# Mutating a minibinder against Mycoplasma YbeY

The target is the endoribonuclease YbeY from Mycoplasma.

Target sequence: MHLSILNPLSYPLPPTLYDRLEVIYAHLKERFLIPDCEVELAIVHEEEIRRLNATYRNQDKVTDVLSFPVKTESHESFLGAIYFCYSEVINRNEDFLSGFCYLFIHSFLHLLGYEHSEEMFSLQDEIFSKFF

Starting binder sequence: DDDDDDDDDDDEEEKEMIKAFLDLLRAFEKIAKRMKEAAKSEGNPELQELYKALLELYEAIVDLRFAMGDPVFEFAKH

Co-folded model of the target and the binder:
């Protein structure tokens, strides 16, 4: 199980966050038949996520999450990176733990190549309901 | 050393690069946490400046990882 959580600014996180993410990740790997590989999770401030969004998405604005998938042939060891904006997760969700996990599921589907669609949103809500 | 799997060598270099960047970012994260605690508890302006410099270096390493990983990453184009 290889979730790397990078939190260089030392934002406070729920003590159970890592364990909850690992349980969700185990479910996702089984459901989508994904090999045992690493996913990078990073928690950043507003200026950094705005910079990343502008540089790699051509959108000069703050967002709550950005996904950086890797090509499918590279999925043997690494699926990609997910960057979370701490303040936006706080501001857009009543509960940080469930909000973070919801965005993780959403972003994980992007790492698998899903685009926004009714199929994707239904799938993400179904998966979320198994854990919350 | 099996020559029939030359593609395995390219995969090993990619795995090593990804792993090296993750290990580097983790090491910087550990150092950043220690420095933030020290700068805060001592109220030392020199430690606060060093902490800021470390965070700038961390962000530059993130940029370098994306630049070197550009052939590997699929950036969203929406």
């Amino acid at each position: 199980m290889h979730l790397s959580i990078l939190n260089p600014l030392s934002y406070p996180l729920p003590p159970t966050l890592y364990d909850r993410l690992e349980v969700i990740y185990a479910h996702l790997k089984e459901r989508f038949l994904i090999p045992d590989c690493e996913v990078e999770l990073a928690i950043v401030h507003e200026e950094e996520i705005r910079r990343l969004n502008a540089t790699y998405r051509n959108q000069d604005k703050v967002t709550d999450v950005l996904s950086f998938p890797v090509k499918t042939e590279s999925h043997e060891s690494f699926l990609g990176a997910i960057y979370f904006c701490y303040s936006e997760v706080i501001n857009r969700n009543e509960d940080f733990l469930s909000g973070f996990c919801y965005l993780f599921i959403h972003s994980f589907l992007h790492l698998l190549g899903y685009e926004h669609s009714e199929e994707m949103f239904s799938l993400q809500d179904e998966i979320f309901s198994k854990f919350f | 050393d099996d020559d029939d799997d030359d593609d395995d060598d390219d995969d090993e270099e990619e795995k090593e690069m990804i792993k090296a960047f993750l290990d580097l970012l983790r090491a910087f994260e550990k150092i950043a946490k220690r420095m933030k605690e020290a700068a805060k508890s001592e109220g030392n302006p020199e430690l606060q400046e060093l902490y800021k410099a470390l965070l700038e270096l961390y962000e530059a390493i993130v940029d370098l990882r994306f630049a070197m990983g550009d052939p590997v990453f699929e950036f969203a184009k929406h």

All structures here are computer predictions, and every outcome comes from scoring the modelled interface, with nothing measured in the lab.

1. K15N and L22G, both in the binder's first helix, together rank far lower than the starting design. Originally K15 rests against the target's S77, and L22 lies across the target's E38 and E40. The variant cannot be placed reliably on the target, so its contacts are unknown. Glycine removes the leucine's packing surface and tends to loosen a helix, which makes L22G a plausible cause, though the step does not separate the two mutations. The starting design remains the template, the best design so far and the base for the next step.

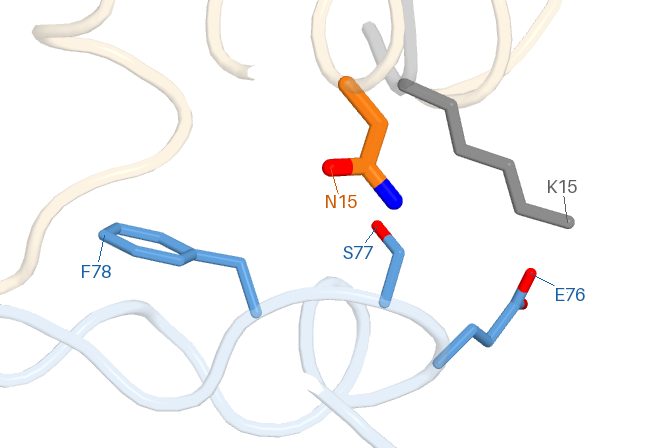
K15N near target residues E76, S77 and F78, with the variant laid onto the earlier pose, the old side chain in gray, the new one in orange and the target's residues in blue. The close-ups each come from a single predicted structure, whose polar contacts are dashed; only those that persist from model to model count as bonds in the text.

2. D4T and E14Q leave predicted binding about the same. Position 4, in the binder's opening loop, makes no lasting contact as either residue. In the first helix, E14 only grazes the target's S74, and Q14 has no steady partner. Both positions seem too peripheral to matter much, and neither mutation is kept.

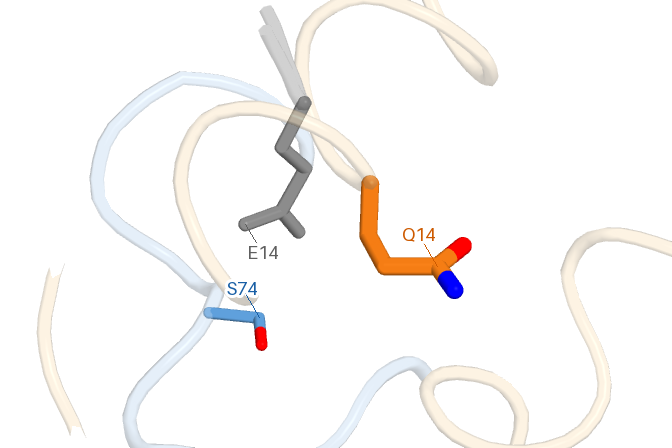
E14Q beside the target's S74.

3. With E29D and H78V, the design is predicted to bind better. In the first helix, the shorter D29 keeps the glutamate's contact with target L6 and its hydrogen bond to the backbone of target N7. At the end of the binder's tail, H78 has no steady partner, whereas V78 sits against the target's R57 and T63 and hydrogen bonds through its backbone to target H106. The neighboring binder residue K77 gains a backbone hydrogen bond with target S67, although binder F75 loses its packing. A better anchored tail may explain the gain, but D29 could contribute too. Both mutations enter the template.

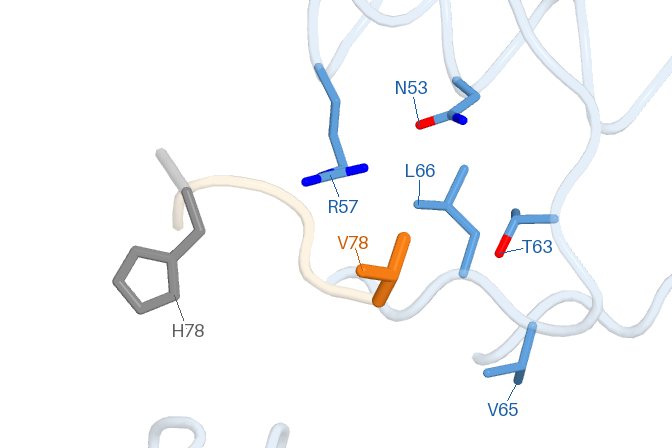
H78V with target residues N53, R57, T63, V65 and L66, the old binder laid onto the new pose.

4. I18V and R65T are predicted to weaken binding. In the first helix, valine at 18 still touches the target's F78, as isoleucine does. In the second helix, R65 forms a salt bridge with target E40 and a hydrogen bond to target Y83, and the short, neutral threonine makes neither. Losing the arginine's reach and charge is the likelier cause, and the template is unchanged.

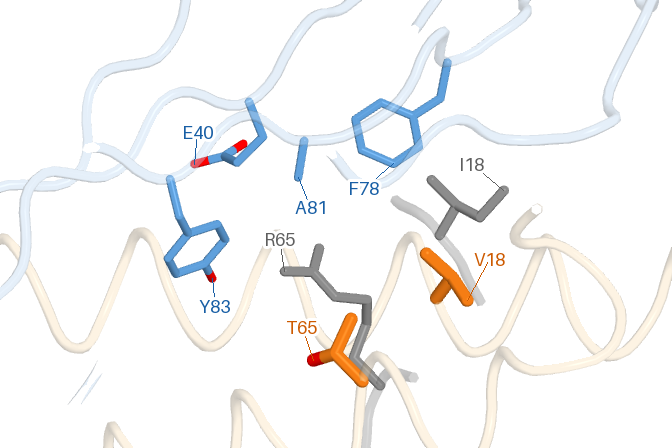
R65T and I18V with the target's E40, F78, A81 and Y83.

5. R26K and Y58F give a design that is superior by the score. Lysine at 26, in the first helix, preserves the arginine's hydrogen bond to target S4 and salt bridge with target E38, and also leans on target L6. In the second helix, F58 keeps the tyrosine's contact with target P8 and reaches the same L6, as does binder L25. The pair seems to wrap this target leucine in more nonpolar surface while preserving the nearby charge pairing. Both mutations are carried forward.

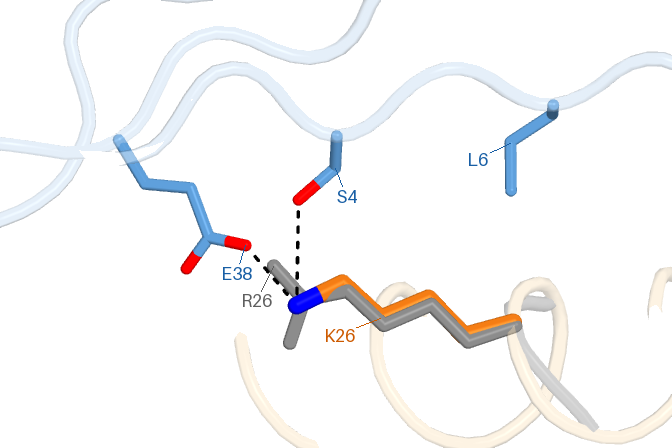
R26K next to target residues S4, L6 and E38.

6. The combination of D29N and F66R is predicted to bind far worse. In the template, D29 hydrogen bonds to the backbone of target N7, and F66, in the second helix, nestles against the target's aromatic Y56 and F68. No dependable binding position emerges for the variant. Putting a charged arginine into that aromatic patch looks more disruptive than exchanging an acid for its amide, but either could contribute, and both are dropped.

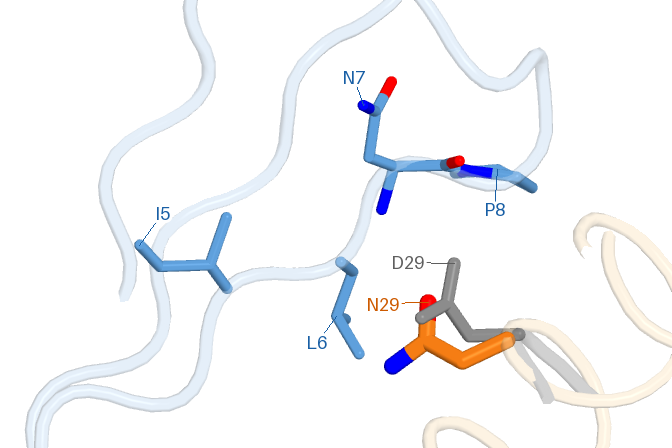
D29N with target residues I5, L6, N7 and P8, the variant overlaid on the earlier pose.

7. V62T and F66H, a turn apart in the second helix, rank far below the template. Beforehand, V62 touches the target's Y83 and F66 meets the target's Y56 and F68; afterwards, the modelled complex is too uncertain to read. Threonine is about the size of valine and histidine retains a ring, but both are more polar than the residues they replace. This suggests that a similar shape is not enough on this hydrophobic surface.

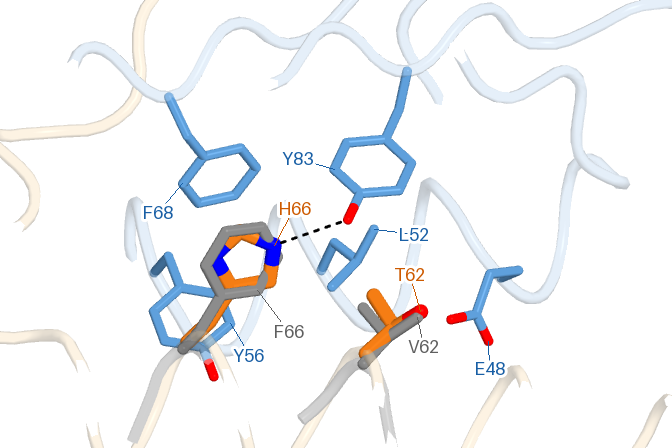
F66H and V62T among the target's E48, L52, Y56, F68 and Y83.

8. Y51R and F66Y are predicted to impair binding severely. In the second helix, Y51 hydrogen bonds to the backbone of target P8, while R51 only skims that loop. Y66 contacts the target's L52, T55 and Y56 but loses the phenylalanine's contact with target F68. The whole binder shifts, gaining some packing elsewhere but breaking its salt bridges to target E76 and E38. All three replacements for F66 add polarity and appear in much poorer designs, which points to a preference for a nonpolar ring, although none is tested alone. Y51 and F66 stay.

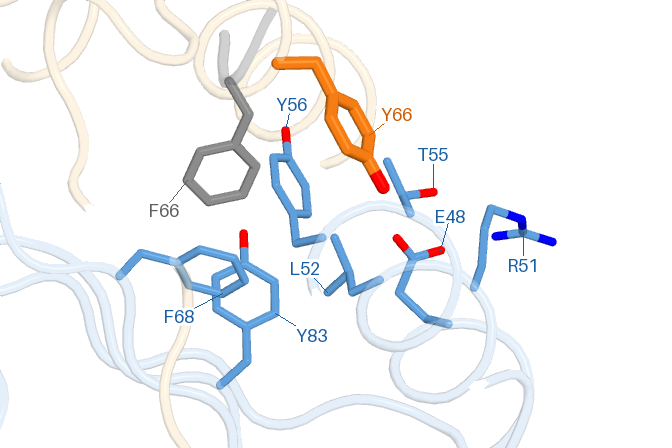
F66Y with target residues E48, R51, L52, T55, Y56, F68 and Y83.

9. I18V paired with F73I is far inferior by the score. In the template, the tail residue F73 fits against the target's F68, V70 and F78, and binder I18 touches that same F78. The variant has no trustworthy placement. Since I18V also appears in the milder setback of step 4, where it keeps its contact, suspicion falls on F73I: a branched isoleucine probably cannot span the patch as a broad ring does. The pair is discarded.

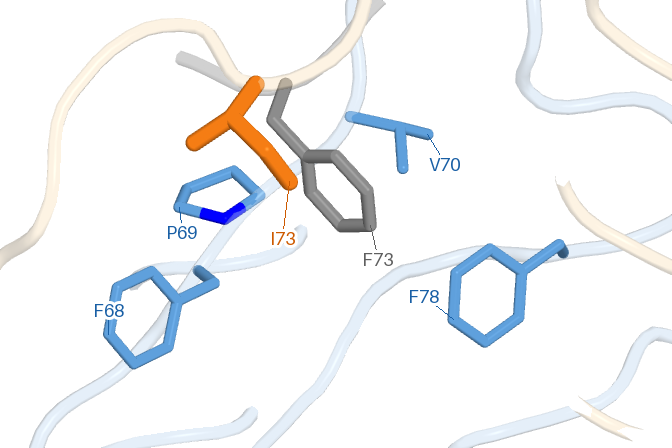
F73I beside the target's F68, P69, V70 and F78.

10. With D63G and F75L, the design ranks lower. D63, in the second helix, forms a salt bridge with target R51, whereas glycine merely brushes target Y56. Position 75 in the tail makes only glancing contact as either phenylalanine or leucine. The lost charge pair and a more flexible helix are reasonable explanations, and the template stands.

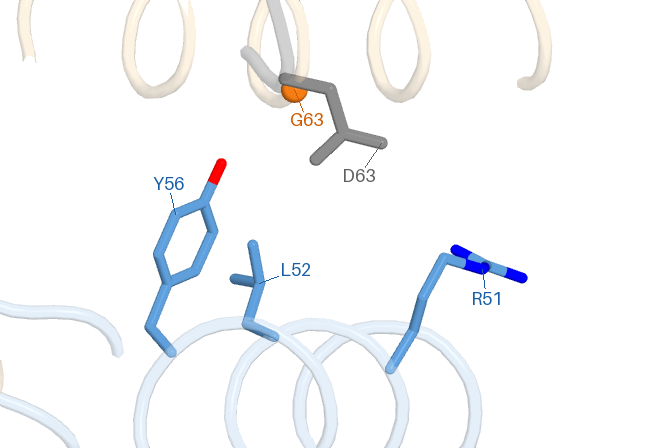
D63G near target residues R51, L52 and Y56.

11. F75M and A76S, neighbors in the tail, are predicted to weaken binding greatly. Position 75 stays at the fringe of the interface. A76 tucks against the target's R57 and F68; serine keeps the latter contact and trades the former for a hydrogen bond to the backbone of target Y56. Binder D63 also comes close to the like-charged target E48. These modest changes do not readily explain so large a drop, and neither mutation is kept.

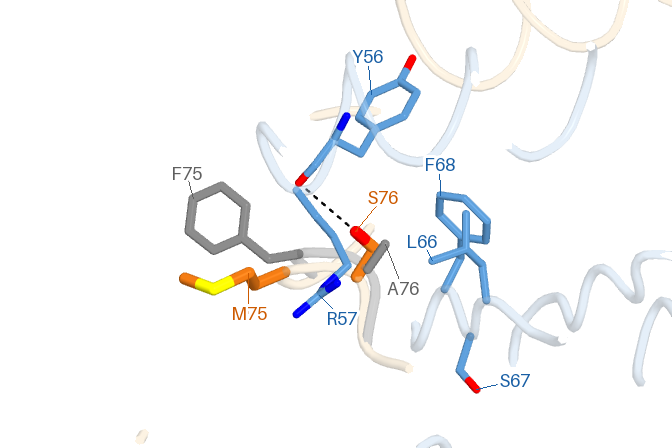
A76S and F75M with the target's Y56, R57, L66, S67 and F68.

12. A design carrying D63T and A76P is predicted to bind much worse. Its position on the target is unresolved, so any explanation rests on the template's contacts. Threonine lacks the charge that pairs D63 with target R51. Proline restricts the backbone where A76 meets the target's R57 and F68, and it might disturb the tail's backbone hydrogen bonds on either side. The template keeps D63 and A76.

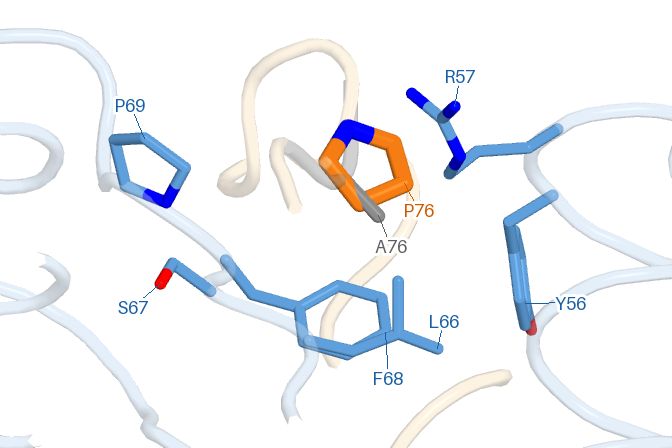
A76P among target residues Y56, R57, L66, S67, F68 and P69.

13. E74K and K77M, both in the tail, are predicted to impair binding. The backbone hydrogen bonds survive, from position 74 to target P69 and from position 77 to target S67. Methionine still lies against the target's H110 and E115, but cannot reproduce the lysine's salt bridge to that glutamate. K74, meanwhile, puts a positive charge beside target K71. Poorer charge matching is a likely reason, and the variant is set aside.

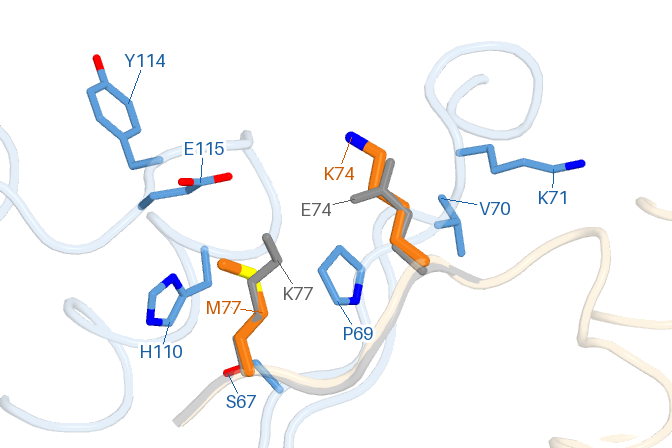
K77M and E74K with the target's S67, P69, V70, K71, H110, Y114 and E115.

14. K26L together with E74W ranks far lower. Leucine still touches the target's S4 and L6, but gives up the lysine's hydrogen bond to that serine and its salt bridge with target E38. Tryptophan contacts target F68 and loses the backbone hydrogen bond that E74 makes with target P69. Nearby, binder P71 and V72 lose their hydrogen bonds to target K71, and binder F73 parts from target F78. The bulky ring may pull the tail out of register, adding to the loss at 26. Neither mutation goes forward.

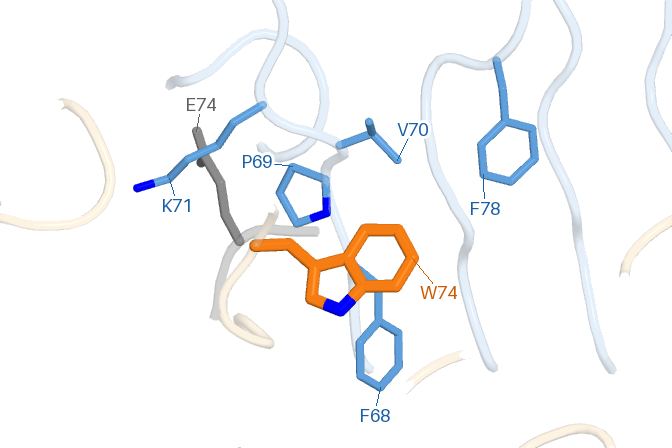
E74W beside target residues F68, P69, V70, K71 and F78.

15. K36R and L55M make the design far inferior by the score. In the template, K36 in the first helix hydrogen bonds to the backbone of target L9, and L55 in the second presses against the target's P8 and L9. The variant cannot be positioned with any certainty. The fit around this target loop may be tight, but the contacts do not show why such conservative mutations cost so much. The template is retained.

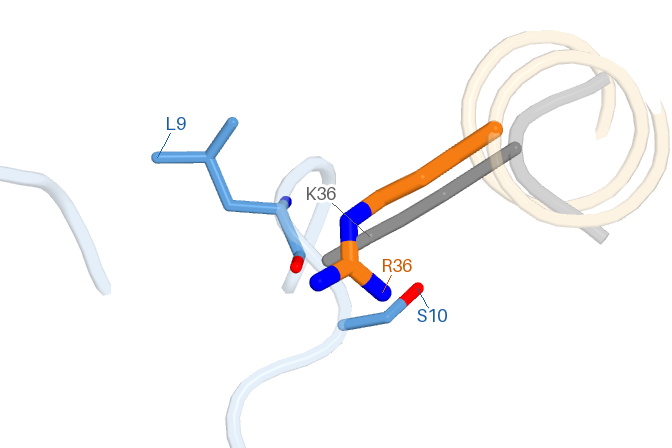
K36R near the target's L9 and S10.

16. With I18M and A76I, the design is predicted to bind worse. Methionine at 18 maintains the contact with target F78. Isoleucine at 76 loses the alanine's close fit against the target's R57 and F68, and only grazes the target's R57, P69, H110 and E115. Binder K77 also slips off target P69. Taken with the serine and proline variants, this suggests that position 76 suits a small, nonpolar residue with an unrestricted backbone, though each comes with a second mutation. I18 and A76 remain.

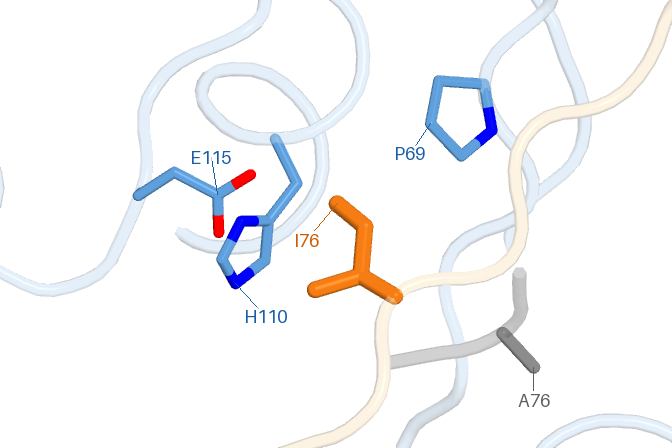
A76I with target residues P69, H110 and E115, the old binder overlaid on the new pose.

17. K15Y and K33Q, both in the first helix, are predicted to strengthen binding. In the template, K15 touches target S74 and forms a salt bridge with target E76. Tyrosine gives up that bridge but lies along the target's S74, S77 and F78, hydrogen bonding to the S77 side chain and to the backbone of S77 and F78. Q33 keeps the lysine's contact with target N7 and adds a hydrogen bond to its backbone. Elsewhere, binder F66 gains contact with the target's L52 and Y83. Closer packing and new hydrogen bonds plausibly outweigh the lost charge pair, though the credit cannot be divided between the mutations. Both join the template.

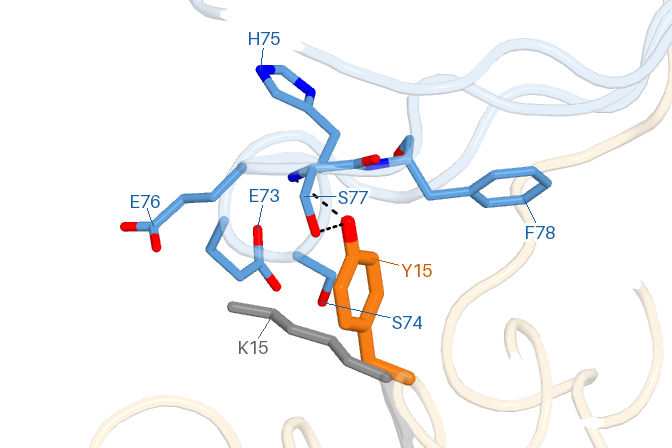
K15Y alongside the target's E73, S74, H75, E76, S77 and F78.

The best design overall is the one from step 17. It carries K15Y, R26K, E29D, K33Q, Y58F and H78V, and is predicted to bind far better than the starting design.

Final binder sequence: DDDDDDDDDDDEEEYEMIKAFLDLLKAFDKIAQRMKEAAKSEGNPELQELYKALLELFEAIVDLRFAMGDPVFEFAKV

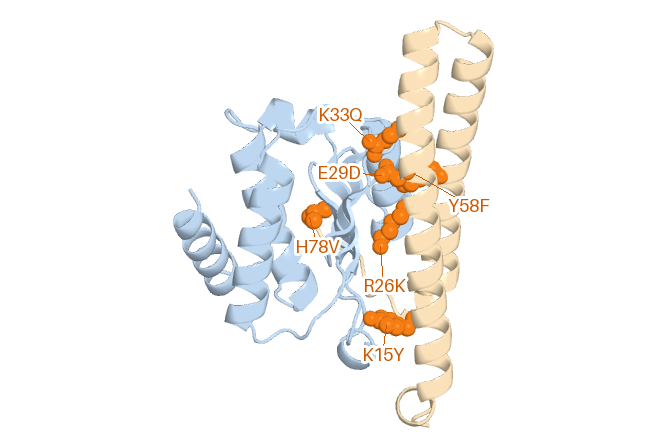
The whole final complex, with the target in pale blue, the binder in pale orange and the side chains that differ from the start as orange spheres.

What does this target want from a binder? Because the mutations come in pairs, the preference at any single position is an inference. At the center, the predictions favor nonpolar side chains: binder F66 and V62 against the patch formed by the target's L52, Y56, F68 and Y83, and binder F73 and I18 around target F78. Binder L22 adds packing nearby, while binder L25, L55 and F58 cover the target's L6, P8 and L9.

Around that packing, the predictions favor matched charges, with binder K26, R65 and K77 facing target E38, E40 and E115 respectively, and binder D63 facing target R51. They also favor side chains that hydrogen bond to the backbone of the target's loops, as binder Y15, D29, Q33, K36 and Y51 do. The tail ranks best when its own backbone bonds along the target's S67, P69 and K71, with glutamate at binder position 74, a small alanine at 76 and valine at 78.

The predictions argue against adding polarity at binder positions 62 and 66, removing the ring at 73, neutralizing the salt bridges, or placing glycine in the helices. They also disfavor tryptophan or lysine at 74 and larger, polar or rigid residues at 76, and they suggest caution with even conservative mutations at 36 and 55.